Engineer: The target is the UPF0248 protein ENV88_05920 from Thermofilaceae.

Target sequence: MKDFFSRVLWDSSLDREKVWVRYISRGSARGYEEFTGADVLRVARDGVVVSKGSAEKYIPYHRIVEIRYGGKEGRVIFLKSEGIYGFRP

Starting minibinder sequence: SRNVRREARQFRRILRQNGYSDRQFARAMRAVIELYESLAEYMGGRRPSRAQLRRAVRNTRRNLRARGIRLPDEAFRVARRLFEALFAQ

Here is the predicted structure of the unmutated complex.
Amino acid sequence: MKDFFSRVLWDSSLDREKVWVRYISRGSARGYEEFTGADVLRVARDGVVVSKGSAEKYIPYHRIVEIRYGGKEGRVIFLKSEGIYGFRP
Amino acid sequence: SRNVRREARQFRRILRQNGYSDRQFARAMRAVIELYESLAEYMGGRRPSRAQLRRAVRNTRRNLRARGIRLPDEAFRVARRLFEALFAQ
């Protein structure tokens, strides 16, 4: 997970606006929230820091349930409920 | 190094000119150092490309905006030289 988000932050061949991420957020109305690769600010060992409005939010990797490339309807990169862990963008 | 210290002083000057405290300067420098360490780890000993240095500057701007720090383009030209100096040491 860390290696993928490091690519989002540093790999110029990856279009980070096309990276779509869904994560569990118990405080949200739907129980989950989403961000794009363009929101990524920093990458830590056990989580990613993203821009949320005028603030930062730390999202642990274990809360991430889905990653797609090509937006919300894009190619599956990671899907926790399906056991898919391939990061091939 | 002498080049890193010189650019850091220039960066501090610009923050102070834009109404930011030395505490805010310290936070901004921490963001630059954290991004430098992240990029250096990603590069694995290789030198970052010109495109990756431009991305480091954009990532710095985004990190500072998330912390409520808005700076003129001059500050980010200094930030680029900071990254160059850090990779040169």

Analyst: All the structures and binding outcomes we discuss are computed predictions, not measurements.

Engineer: What does L39D do to the binder's affinity for the target?

Analyst: It sharply lowers predicted affinity. The binder's L39, on helix 2, rests against target W10, and with aspartate there the complex cannot be placed reliably. Burying a charge against that aromatic ring is probably costly. The starting design stays.

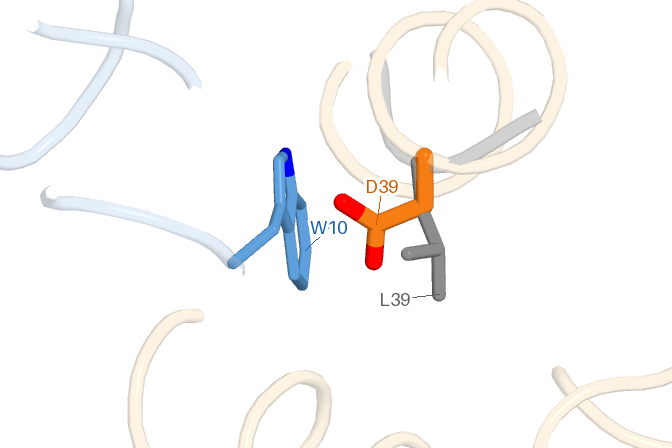
L39D beside target W10, laid onto the earlier design's pose, with the old side chain gray, the new one orange and the target's residues blue. These views use one predicted model apiece and draw its polar contacts as dashes; the text follows the consensus of the predictions, so the two can differ.

Engineer: Tell me whether the S38I variant gains or loses affinity.

Analyst: It loses a great deal of predicted affinity, so we keep serine. Binder S38 touches target W10 and hydrogen-bonds to it, while the variant has no dependable binding arrangement. A branched side chain with no hydroxyl may fit poorly here.

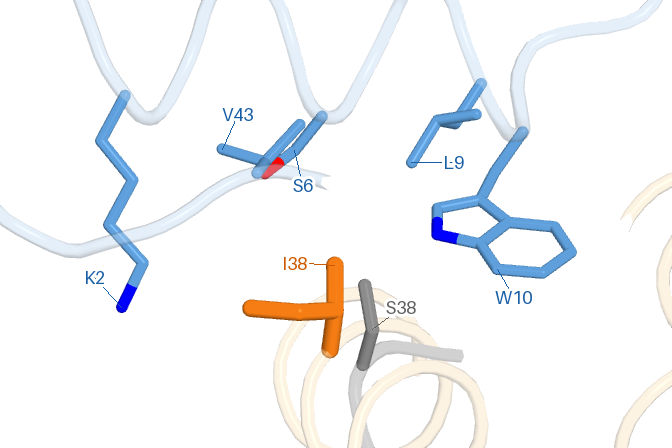
S38I with target K2, S6, L9, W10 and V43.

Engineer: Is N59L an upgrade?

Analyst: Yes, a predicted upgrade, and it becomes the best design so far. On binder helix 3, N59 hydrogen-bonds to target R16 and the backbone of L9. Leucine instead lies against target L9 and W10, which suggests this patch rewards nonpolar contact. Binder Q52 also gains a hydrogen bond to W10's backbone, and binder R58 and R62 no longer sit near the like-charged target R16.

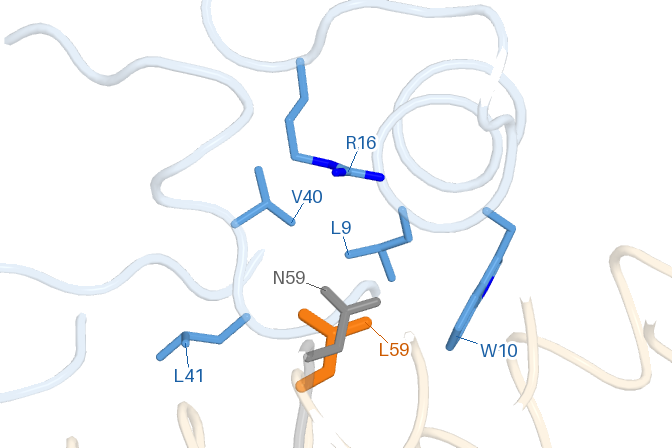
N59L with target L9, W10, R16, V40 and L41.

Engineer: My colleague thinks R62I binds more poorly than the best design so far. Is that true?

Analyst: Yes, it is predicted to bind far more poorly. Binder R62 hydrogen-bonds to the target backbone at A38 and V40 and leans on target L41. Isoleucine keeps only the L41 contact, so arginine's long polar reach appears to matter.

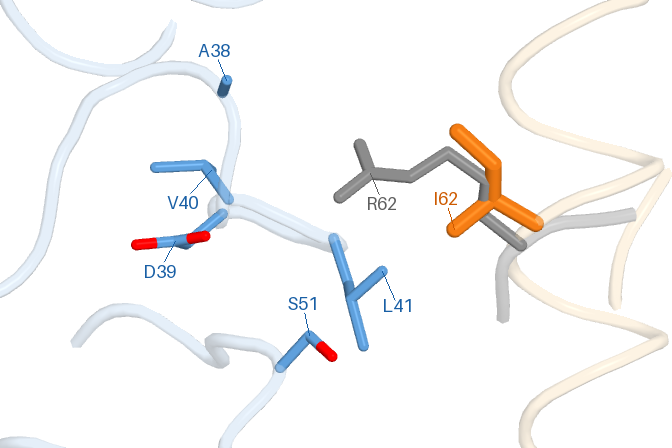
R62I with target A38, D39, V40, L41 and S51.

Engineer: What does L35Y+E41W do to affinity?

Analyst: Nothing meaningful; predicted affinity holds steady, and neither change is kept. Binder Y35 retains target W10, adds R42 and hydrogen-bonds to L41's backbone. Binder W41 trades a salt bridge with target K2 for packing against K2, D3 and S6. Losses elsewhere may offset this: binder E34's salt bridge to target R42, and the bonds from binder R62 and N63 to the target backbone at A38 and L41.

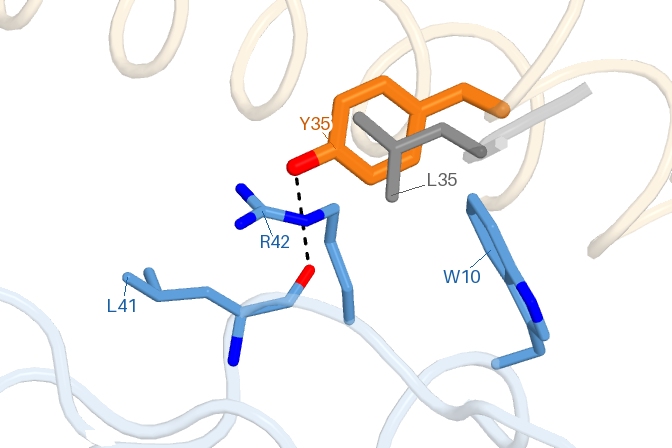
L35Y with target W10, L41 and R42.

Engineer: Does L39A+Q52A+N63V gain or lose affinity?

Analyst: It loses heavily in the prediction. Binder A39 still meets target W10, but A52 gives up the bond to that residue's backbone. Binder N63 hydrogen-bonds to target R42 and L41's backbone, whereas valine only grazes R42 and E56. Smaller side chains and lost hydrogen bonds could both contribute.

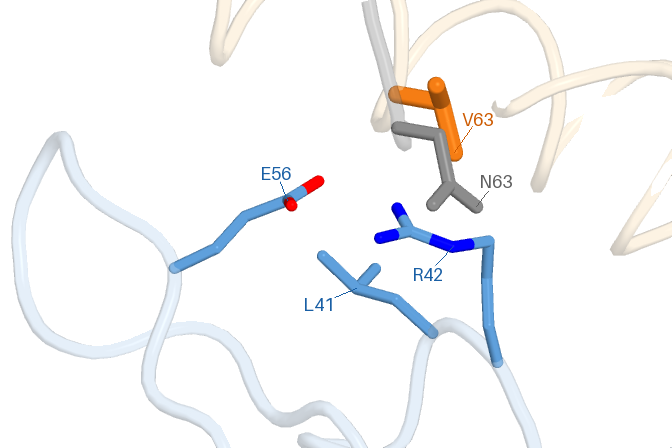
N63V with target L41, R42 and E56.

Engineer: Is Y42G+N63V an upgrade?

Analyst: No, a large predicted downgrade, with no trustworthy structure for the complex. Binder Y42 covers target S6, R7 and W10. Glycine removes that ring and tends to destabilize helices, while valine cannot make binder N63's side-chain hydrogen bonds. Either change could be responsible.

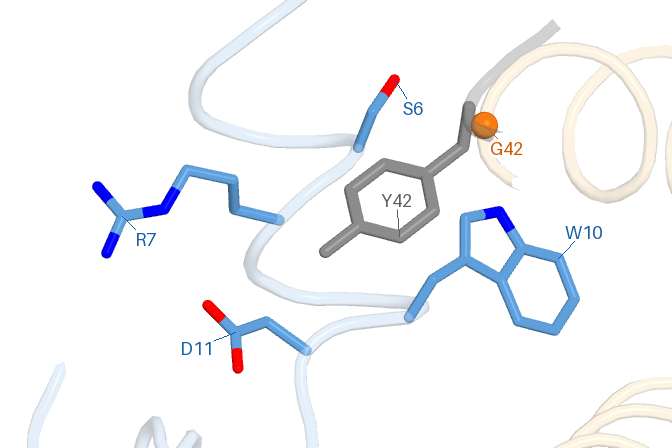
Y42G laid onto the earlier design's pose, with target S6, R7, W10 and D11.

Engineer: My colleague expects weaker binding from Y42I+Q52V+N63F. What is your opinion?

Analyst: The prediction agrees: much weaker. The binder loses the tyrosine ring over target W10 and the amides that bond to target W10, L41 and R42. The variant's placement is too uncertain to say what the replacements touch.

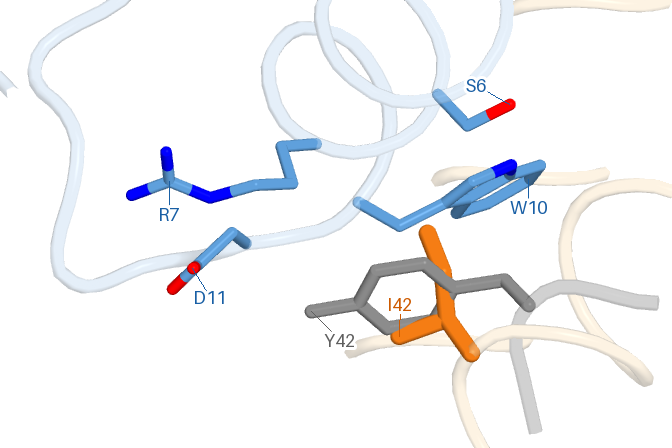
Y42I with target S6, R7, W10 and D11.

Engineer: What does S38A+Q52M+R67E do to affinity?

Analyst: It greatly lowers computed affinity. Binder A38 and M52 only brush target W10, where serine and glutamine made hydrogen bonds. At binder position 67, a salt bridge with target E56 becomes a pairing of negative charges, which is probably unfavorable. Binder E34's bridge to target R42 also disappears.

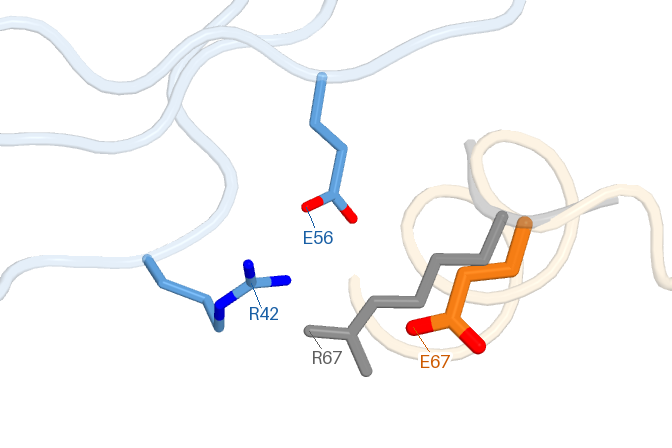
R67E with target R42 and E56.

Engineer: Tell me whether L59Q+A66K gains or loses affinity.

Analyst: It loses predicted affinity. Binder K66 reaches much further than alanine, contacting target L41, S51, S54 and A55 and adding hydrogen bonds. Binder Q59 bonds to target R16 and the V40 and L41 backbone, but leaves W10. Binder N63 also loses its hold on target L41 and R42. The new polar contacts apparently do not repay those losses.

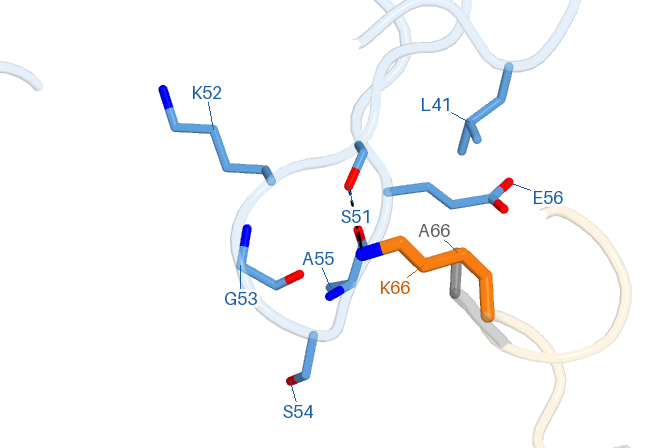
A66K with target L41 and S51 through E56.

Engineer: Is S38M+L39M+A66F an upgrade?

Analyst: No, more of a predicted sidegrade, so N59L alone remains the best design so far. Binder M38 moves from target W10 to R42 and V43, binder M39 stays on W10, and binder F66 spreads over target L41, S51 and S54 through E56. Salt bridges to target R42 and E56 are lost, perhaps cancelling the added packing.

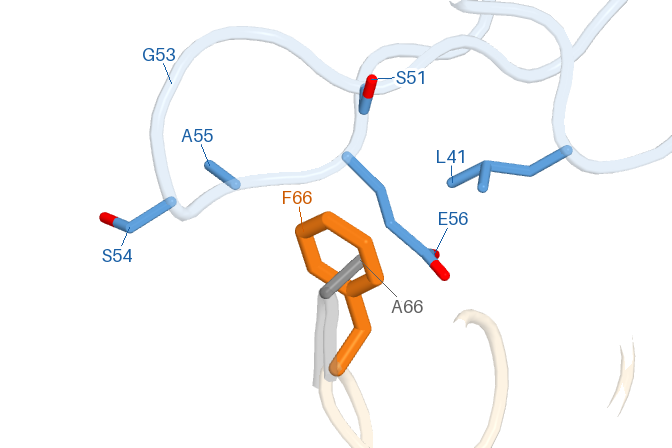
A66F with target L41, S51 and G53 through E56.

Engineer: Is my colleague right that L39Q+Q52L+R62H binds more poorly?

Analyst: Yes, far more poorly by prediction, and no reliable complex emerges. Binder Q39 puts a polar group where leucine met target W10, L52 cannot hydrogen-bond through its side chain, and H62 may be too short to reach the target backbone at A38 and V40. Their effects cannot be separated.

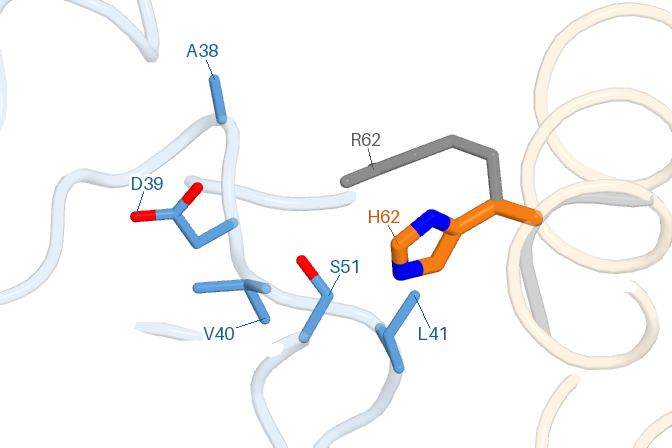
R62H laid onto the earlier design's pose, with target A38 through L41 and S51.

Engineer: What does L35M+Q52A do to affinity?

Analyst: It raises predicted affinity, and both changes join N59L in the best design so far. Binder M35 touches target W10 as leucine did, while A52 drops the bond to W10's backbone. Salt bridges to target R42 and E56 also go. These contacts do not explain the improvement.

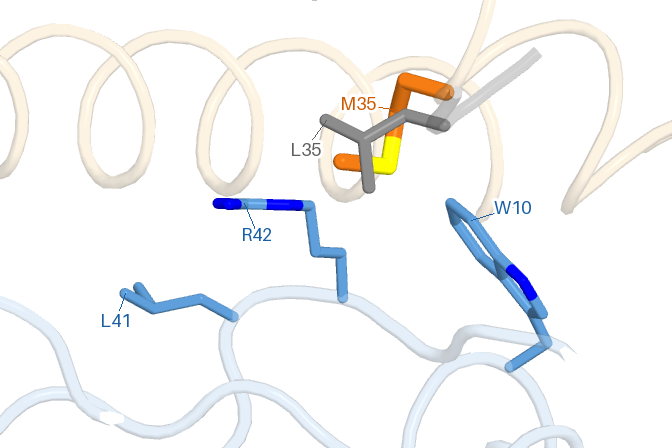
L35M with target W10, L41 and R42.

Engineer: Does S38D+A56L+N63V gain or lose affinity?

Analyst: It loses a lot of modelled affinity. Binder D38 swaps the hydrogen bond to target W10 for a salt bridge with R42, and binder M35 also shifts from W10 to R42. Binder L56 still contacts W10, and V63 touches R42 without asparagine's hydrogen bonds. Extra salt bridges seem a poor substitute for the contacts lost at target W10 and L41.

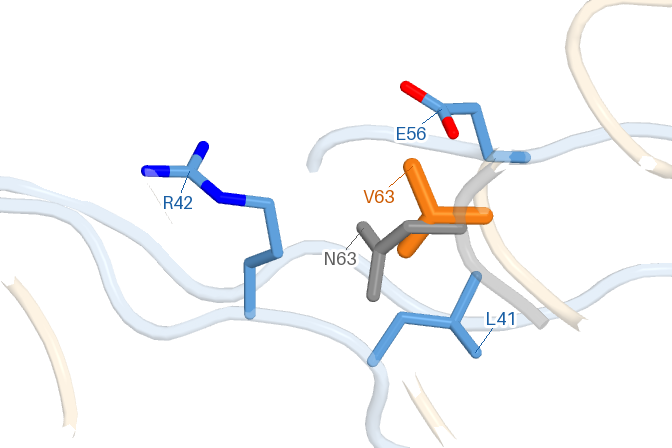
N63V with target L41, R42 and E56.

Engineer: Is L59F+R62V+R67K an upgrade?

Analyst: No, a steep downgrade in the prediction. Binder F59 keeps target L9 and W10 and adds R16, but binder R55 stops packing against W10 and R16. Binder V62 loses arginine's bonds to target S51 and A38's backbone, and binder K67's new salt bridge with target E56 does not rescue the variant. Given R62I, position 62 is a likely contributor.

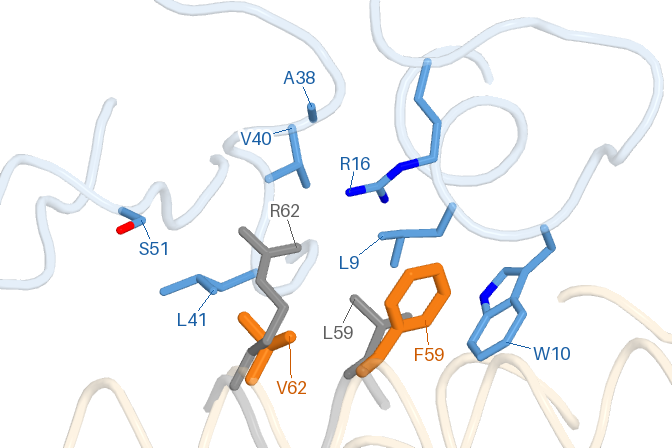
L59F+R62V with target L9, W10, R16, A38, V40, L41 and S51.

Engineer: My colleague suspects that A52Q weakens binding. Do you agree?

Analyst: No, predicted binding is comparable, and alanine stays. Glutamine restores the hydrogen bond to target W10's backbone, so that bond seems to be worth little. This also suggests L35M drove the gain from L35M+Q52A.

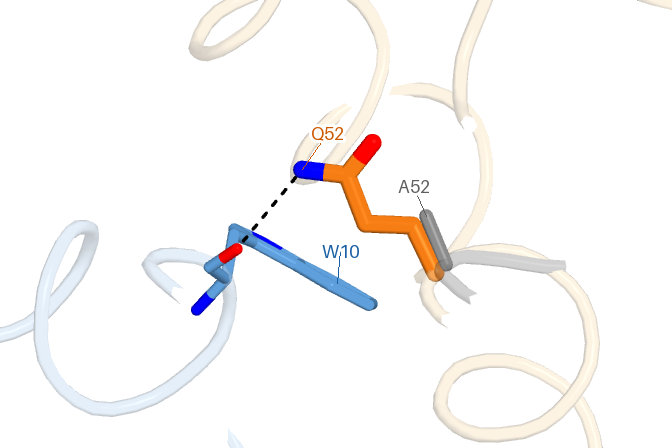
A52Q with target W10.

Engineer: What does S38A+R62Q+R67D do to affinity?

Analyst: It lowers predicted affinity severely, leaving the binding geometry unresolved. The binder loses the hydroxyl that bonds to target W10 and the arginine that reaches target A38 and S51. Binder D67 might also repel target E56.

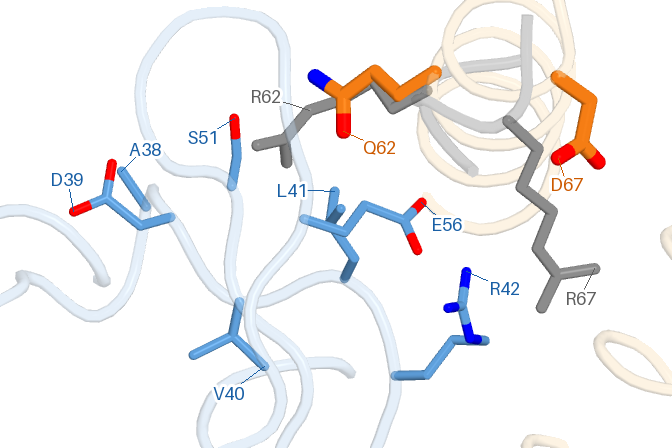
R62Q+R67D with target A38 through R42, S51 and E56.

Engineer: Tell me whether M35I+S38Y+R65H gains or loses affinity.

Analyst: It is expected to lose substantially. Binder I35 still meets target W10, and position 65 has no consistent target contact with either side chain. Binder Y38 abandons the W10 hydrogen bond, lying against target R42 and V43 and bonding to V43's backbone. Methionine made a similar move in a tolerated variant, so the rigid ring may be the problem, though it is not isolated here.

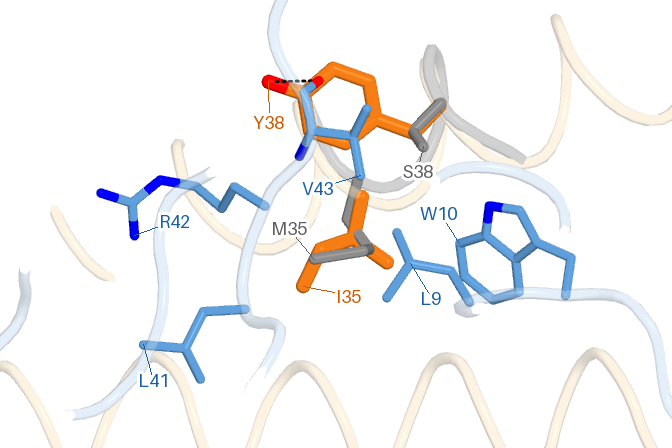
M35I+S38Y with target L9, W10, L41, R42 and V43.

Engineer: Is M35L+E41S+R67L an upgrade?

Analyst: Yes, a predicted upgrade, and it becomes the best design so far. Binder L35 touches both W10 and R42 on the target, while binder S41 gives up the salt bridge to target K2. Binder L67 rests against target E56 and removes a positive charge near R42. That may help target R42 settle against binder A31 and E34, regaining its salt bridge with E34, but no single change can take the credit.

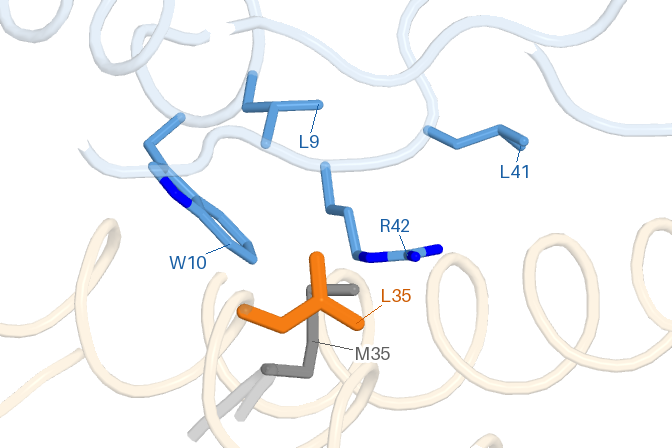
M35L with target L9, W10, L41 and R42.

Engineer: Which design is best overall?

Analyst: That one, which differs from the start by E41S+Q52A+N59L+R67L. It is predicted to bind far better than the start, with a confidently modelled interface.

Final sequence: SRNVRREARQFRRILRQNGYSDRQFARAMRAVIELYESLASYMGGRRPSRAALRRAVRLTRRNLRALGIRLPDEAFRVARRLFEALFAQ

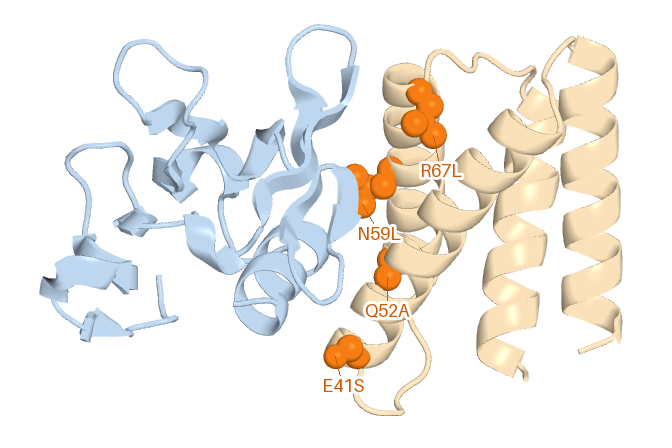
The whole final complex, with the target pale blue, the binder pale orange and side chains that differ from the start as orange spheres.

Engineer: What does this target want from a binder?

Analyst: The predictions favor a largely nonpolar pocket around target W10, built from binder L35, L39, Y42, A56 and L59, with the small S38 supplying a hydrogen bond. Leucine at 59 is the clearest individual gain, and methionine appears acceptable at 35 and 39.

Beside that pocket, they favor polar side chains that reach the target backbone from A38 to L41: arginine at binder position 62 and, on evidence from combined changes only, asparagine at 63. Target R42 is met by binder A31, E34 and L35, with an uncharged leucine nearby at 67. Binder positions 41 and 52 seem more forgiving.

The predictions argue against aspartate at binder position 39, isoleucine at 38 and shorter side chains at 62. Less directly, they discourage removing the ring at 42 or placing an acid at 67. Adding contacts with bulky side chains at 41 or 66 brings no predicted gain in the combinations tried, so preserve the W10 pocket and the backbone bonds from 62 and 63 first.